Client: My target is a bacterial DUF4062 domain-containing protein: MARPRIFISSTYYDLKYIRSDLDRFVKDQGYESVLNEYGNIPYGNTERLEEYCYKEIDLCDILVAVIGGRFGSEGRDGKYSVSNLELKTAIDKGKQVYIFIDKTVYSEYRTYSVNKDNKKMNYAAVDDSRIYKFIEEVHALPMNNQIQSFESVTDITKYLKEQWAGLFQ

The starting design is a 72-residue minibinder: SLKGYSEEELDEMARREAERQTRNMKAQYDRFYAANGGDPSESSVFTPEKQRAFYRSFYNTFFWQAEEQRDR

Folding the sequences together gives this model.
């Protein structure tokens, strides 16, 4: 029986302390953690980075997505960030997913939802409204009951600990 | 507590729960597919390949959790 592998998906620079805390939490539960944040990716290797991320997701049992106010690096499509594509890939590959959205971002998403026809809306919680388009897509997915808001990493780790401890309750 | 459970008993528990979770997810996909007019997009189809991957993911995590509860 192989140790469960957990892919932690988020933007790097704005969430690096959350990523670090989640990495420690996952390891403390006895699981393997996977983070795509190693800094020595050679110049011009965006395709190789995406390929490695997709391969790592294929090998994982669970993806934990943390969505904050920064869009991050664009993926190959230009419509989605790399972290968006990681979540989409995990869903498409039939992996367990847990989706956490920053509480301030999620609150402003509700404003976005009722103001979609107003293209001149300025949003304070995000650096790119494509974040809200993606959150809308996530709500339209079959596993949309896996979406939680968070204020701190403790909200995330408490929820995951309860979910993973309660699998056989 | 699962203290005293054999490996075969943990396997049976994990298989049962993985089957249950896979059936629940299939039902969610079926409702989503019907609600969207039968659109066969990649995101709306719970293919046999996705079903097998989902089952294996749940089985692995259920078995690991059961094993940890037994040994705790």

How does it sit?

Consultant: Its second helix makes most of the contacts. Binder Phe54, Ser57 and Thr61 hydrogen-bond around target Asp61, Gly94 and Gln96, while binder Phe62 and Trp64 cover target Leu167, Phe168, Pro4 and Tyr31. From the first helix, Phe32 rests against target Ala140, Leu141 and Pro142. All structures and effects here come from comparing computed predictions, not from measurement.

Client: What does A14S+S57T+Y59D do?

Consultant: The modelled interaction gets weaker, and the binder has no reliable placement. Originally, its Ser57 hydrogen-bonds to target Asp61 and Gln96, its Tyr59 touches target Met1, and its Ala14 has no steady contact. Branching at 57 or negative charge at 59 may fit poorly.

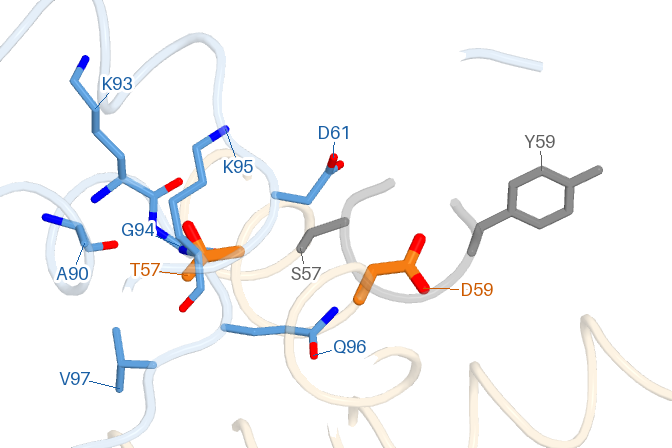
S57T and Y59D overlaid on the earlier pose near target Asp61 and Gln96, with old side chains gray, new ones orange and target residues blue. These views use one predicted model apiece and draw its polar contacts as dashes; a bond that most other predictions lack is treated as absent in the text.

Client: And E42P?

Consultant: It is predicted to boost binding, making this the best design so far. Binder Glu42, in a loop, has no steady contact, and proline only grazes target Asp92. However, binder Ser43 gains a hydrogen bond to that aspartate, and binder Gln28 gains one to target Pro142's backbone. Proline may steady the loop or relieve charge repulsion.

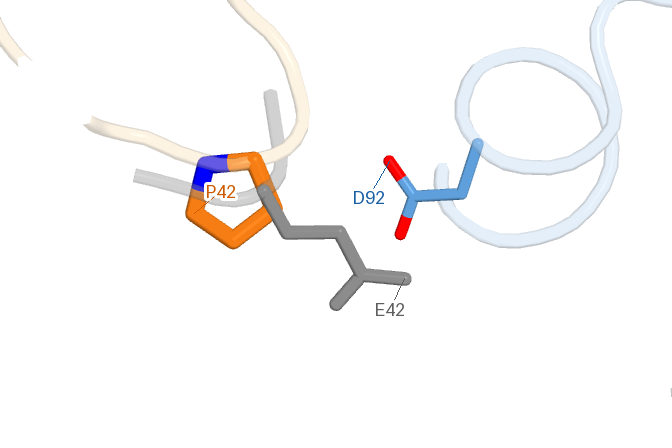
E42P beside target Asp92.

Client: Building on that, E17F+Q65L?

Consultant: This pair diminishes predicted binding. Binder position 17 touches target Leu167 either way. Binder Gln65 hydrogen-bonds to target Tyr31 and the Trp164 backbone, which leucine cannot do, and that probably explains the loss.

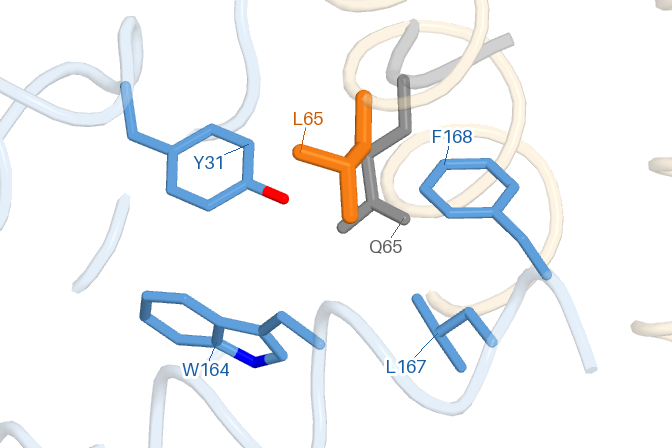
Q65L among target Tyr31, Trp164 and Phe168.

Client: How about N60R+T61L+F62Y?

Consultant: The interaction is weaker in the model. Binder Arg60 forms a salt bridge with target Asp61, but binder Tyr62 loses target Phe168. Leucine also abandons binder Thr61's hydrogen bond to target Gln96 and its packing there, meeting target Tyr31 and Trp164 instead. That site may need a small polar side chain.

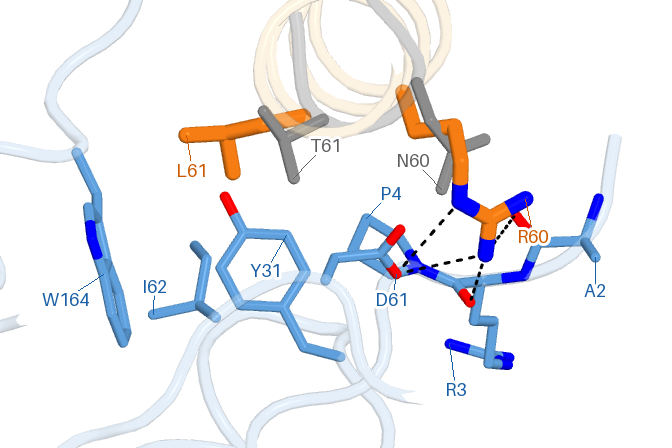
T61L and N60R near target Pro4, Tyr31 and Asp61.

Client: F32S+F54L+E67I?

Consultant: Expected binding diminishes. Binder Leu54 keeps the backbone bond to target Gly94, and binder Glu67 has little contact to lose. The likelier cause is serine, which reaches only Pro142 of the target patch that binder Phe32 covers.

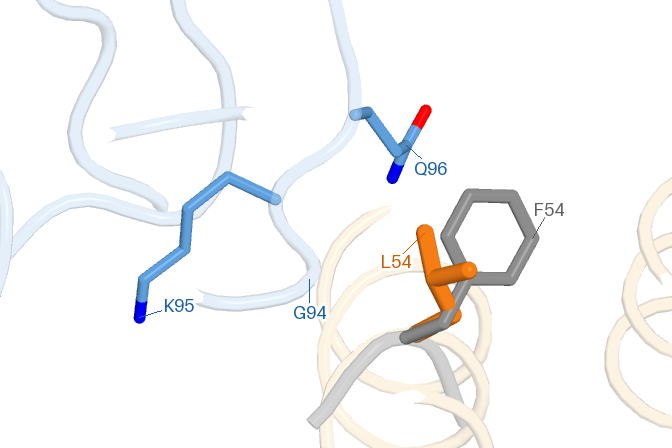
F54L against target Gly94, Lys95 and Gln96.

Client: What happens with E17L+F32M?

Consultant: The modelled interaction gets far weaker, with no dependable pose. Binder Glu17 had touched target Leu167, and flexible methionine may substitute poorly for binder Phe32's flat ring, but either replacement could be responsible.

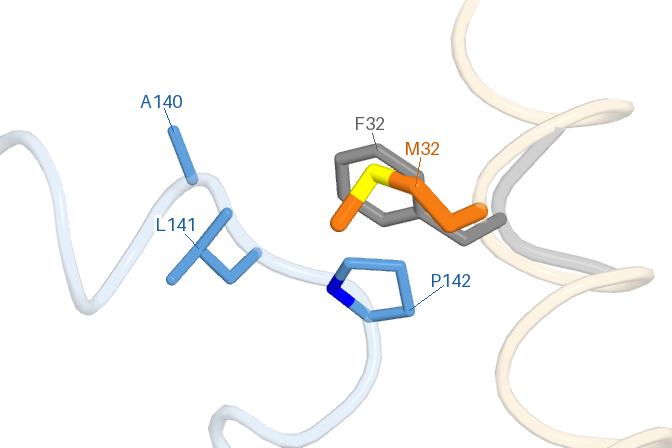
F32M overlaid on the earlier pose beside target Ala140, Leu141 and Pro142.

Client: And F54Y+Y59F+F63L?

Consultant: Predicted binding is about the same, so E42P alone carries forward. Binder Tyr54 retains the bond to target Gly94, which needs only backbone atoms. Binder Leu63 still meets target Met1, while binder Phe59 now just brushes it, suggesting some tolerance there.

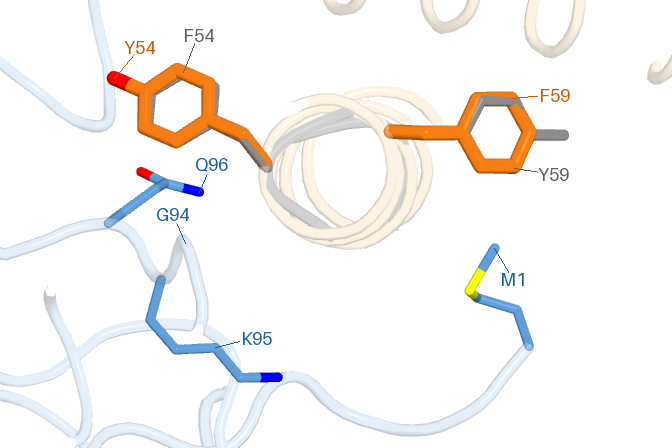
F54Y and Y59F with target Met1, Gly94 and Gln96.

Client: What about the candidate F58M+Q69R?

Consultant: It weakens the modelled interaction. Binder positions 58 and 69 keep their respective target partners, Gln96 and Phe168. Nearby, though, hydrogen bonds from binder Phe54 to target Gly94 and binder Ser57 to target Gln96 disappear. Perhaps a ring at 58 supports that arrangement.

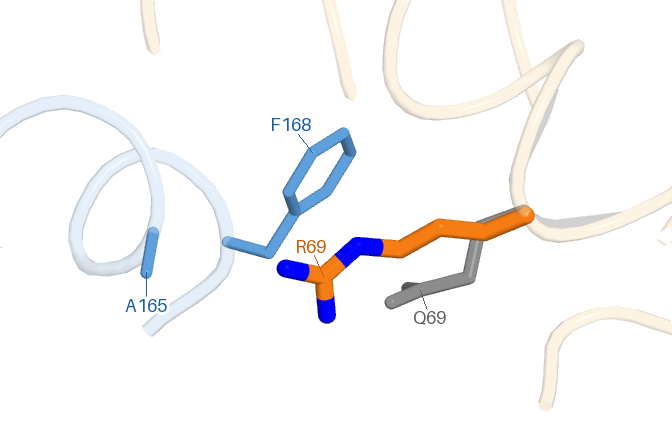
Q69R near target Ala165 and Phe168.

Client: A53N+F58W+E68R?

Consultant: The modelled interaction gets stronger, and this becomes the best design so far. Where alanine touched target Gly94, binder Asn53 hydrogen-bonds to target Lys93's backbone. The binder's larger Trp58 keeps target Gln96 and also reaches Leu167. Binder Arg68 bonds to the backbone of target Asp28 and Gln29, where glutamate made no steady contact. Any of these could contribute.

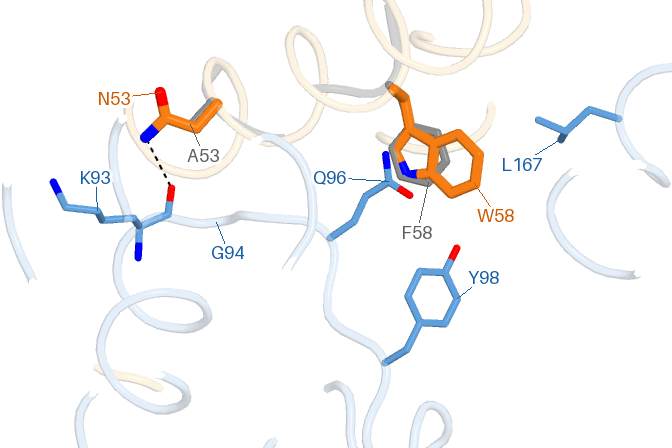
F58W and A53N with target Lys93, Gln96 and Leu167.

Client: From there, A66E?

Consultant: This replacement is predicted to diminish binding. Binder Ala66 lies against target Phe168, whereas glutamate only skims Leu167, and binder Trp58 loses its contact with that leucine. A charged group seems ill suited to this hydrophobic patch.

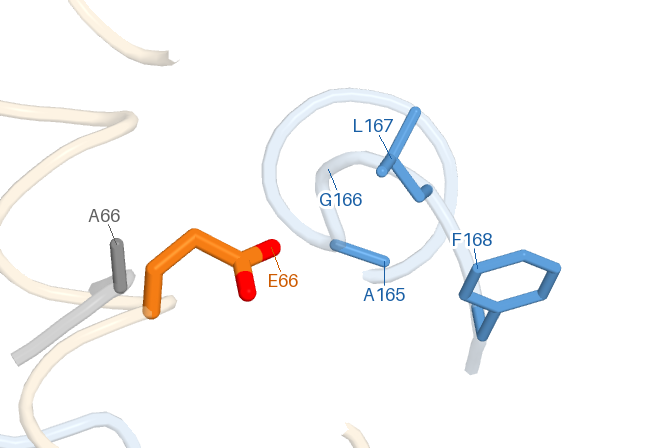
A66E beside target Leu167 and Phe168.

Client: And R56V?

Consultant: The modelled interaction is essentially unchanged, and valine is not kept. Binder Arg56 has no steady partner, and valine hardly reaches target Asp61. Binder Thr61 loses packing against target Pro4 and Ile62, apparently at little cost.

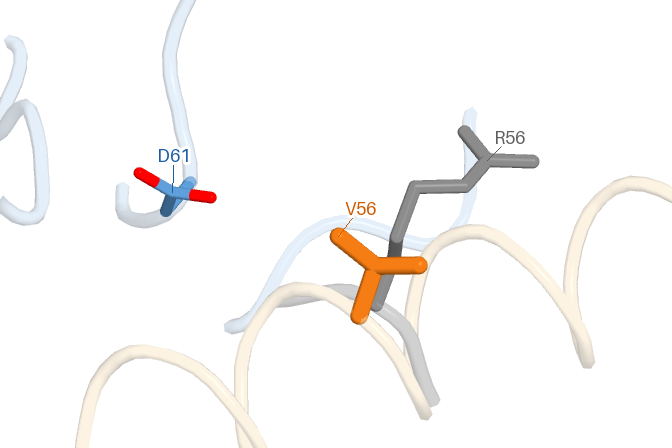
R56V near target Asp61.

Client: What does F32L+S43T+F54M give?

Consultant: A much weaker modelled interaction. Binder Leu32 holds only target Pro142, binder Thr43 loses serine's bond to target Asp92, and binder Met54 keeps its backbone bond but loses the ring's packing. The losses may add up.

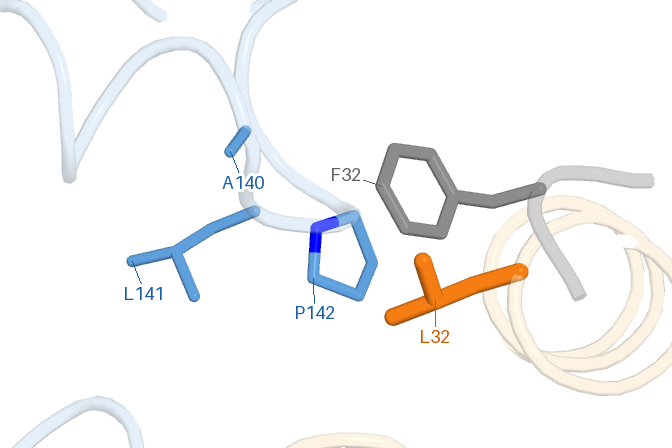
F32L against target Ala140, Leu141 and Pro142.

Client: How does N60R+W64F fare?

Consultant: It boosts predicted binding and is now the best design so far. Binder Arg60 turns asparagine's hydrogen bond with target Asp61 into a salt bridge and also bonds to target Arg3's backbone. Binder Phe64 gives up some of tryptophan's contacts but still covers target Arg3, Pro4, Gly30 and Tyr31. The charge pairing plausibly helps, though no candidate isolates it. If so, the earlier setback with N60R came from its companions.

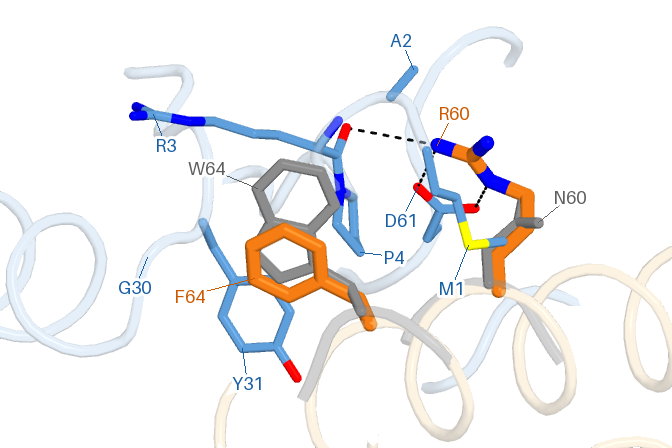
W64F and N60R with target Arg3, Pro4, Tyr31 and Asp61.

Client: On that design, S44P+F63Y+F64Q?

Consultant: Predicted binding diminishes sharply. Binder Pro44 loses serine's contact with target Pro142, and neighbouring Ser43 loses its bond to target Asp92. Binder Tyr63 still touches target Met1. Binder Gln64 bonds to target Gly30's backbone but loses Arg3. A disturbed loop and the missing ring are both plausible causes.

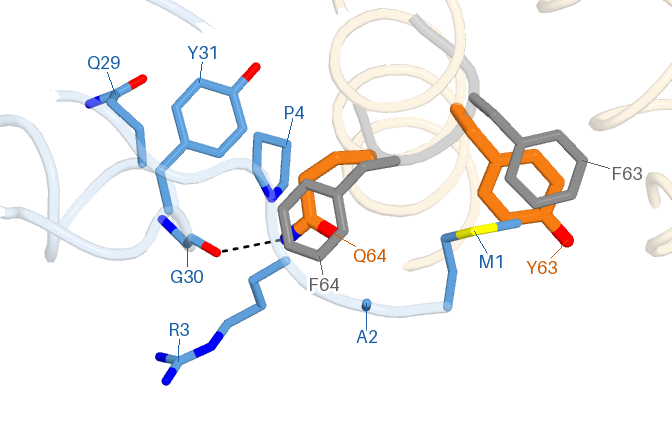
F64Q and F63Y near target Met1, Pro4, Gly30 and Tyr31.

Client: Y29G+Q65W?

Consultant: The modelled interaction becomes far weaker, and the binder's position is uncertain. Glycine removes the binder ring that touched target Pro142 and may loosen the first helix. Bulky tryptophan probably cannot reproduce binder Gln65's hydrogen bonds to target Gln29 and Tyr31.

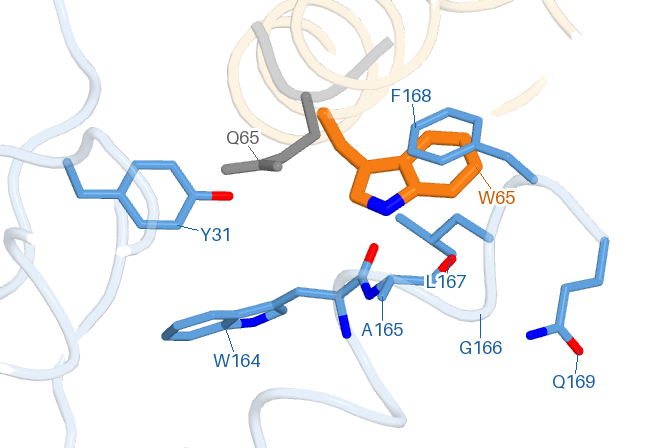
Q65W overlaid on the earlier pose near target Tyr31, Trp164 and Phe168.

Client: And Q28I+F63L?

Consultant: This candidate is expected to diminish binding greatly, and it yields no trustworthy pose. Binder Gln28 hydrogen-bonds to target Asn145 and the Pro142 backbone, which isoleucine's side chain cannot do. F63L, beside target Met1, appeared in an earlier neutral candidate, so Q28I is the likelier cause.

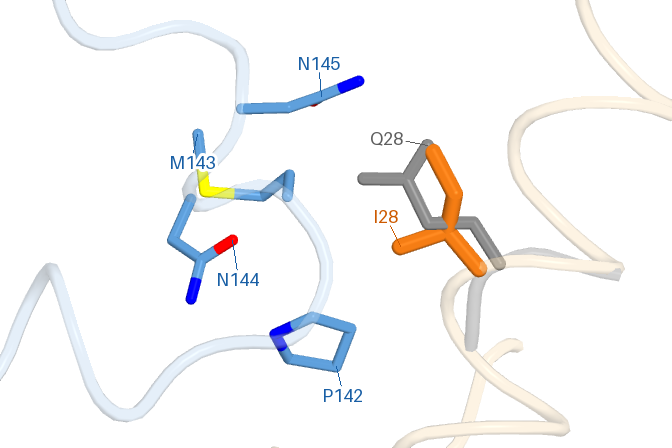
Q28I overlaid on the earlier pose beside target Pro142 and Asn145.

Client: Which design is best overall?

Consultant: The one carrying E42P+A53N+F58W+N60R+W64F+E68R, whose modelled interaction is far stronger than the start's, with a confidently predicted interface: SLKGYSEEELDEMARREAERQTRNMKAQYDRFYAANGGDPSPSSVFTPEKQRNFYRSWYRTFFFQAERQRDR

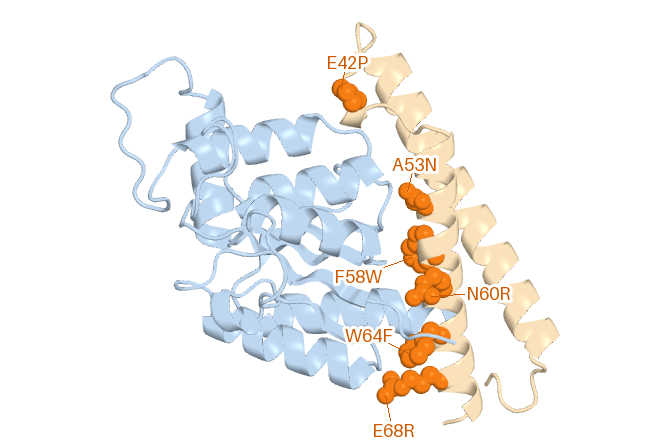
The final complex, with the target pale blue, the binder pale orange and side chains that differ from the start as orange spheres.

Client: So what does this target want from a binder?

Consultant: The predictions favor a helix that mixes hydrogen bonding with aromatic packing, although grouped replacements leave many individual roles inferred. Small polar Ser57 and Thr61 on the binder suit target Asp61 and Gln96, binder Arg60 pairs with that aspartate, and binder Gln65 bonds to target Tyr31. The binder's Asn53 and Arg68 reach the target's backbone, while its rings at 58, 62 and 64 and small Ala66 cover the hydrophobic surfaces.

Around target Pro142, the favored binder has aromatic Phe32 and polar Gln28, with Pro42, Ser43 and Ser44 in its loop. Binder positions 54, 56, 59 and 63 appear to allow some variation. The predictions argue against burdening binder position 66 with an acidic group, removing the rings at 32 or 64, or making 28, 61 or 65 hydrophobic.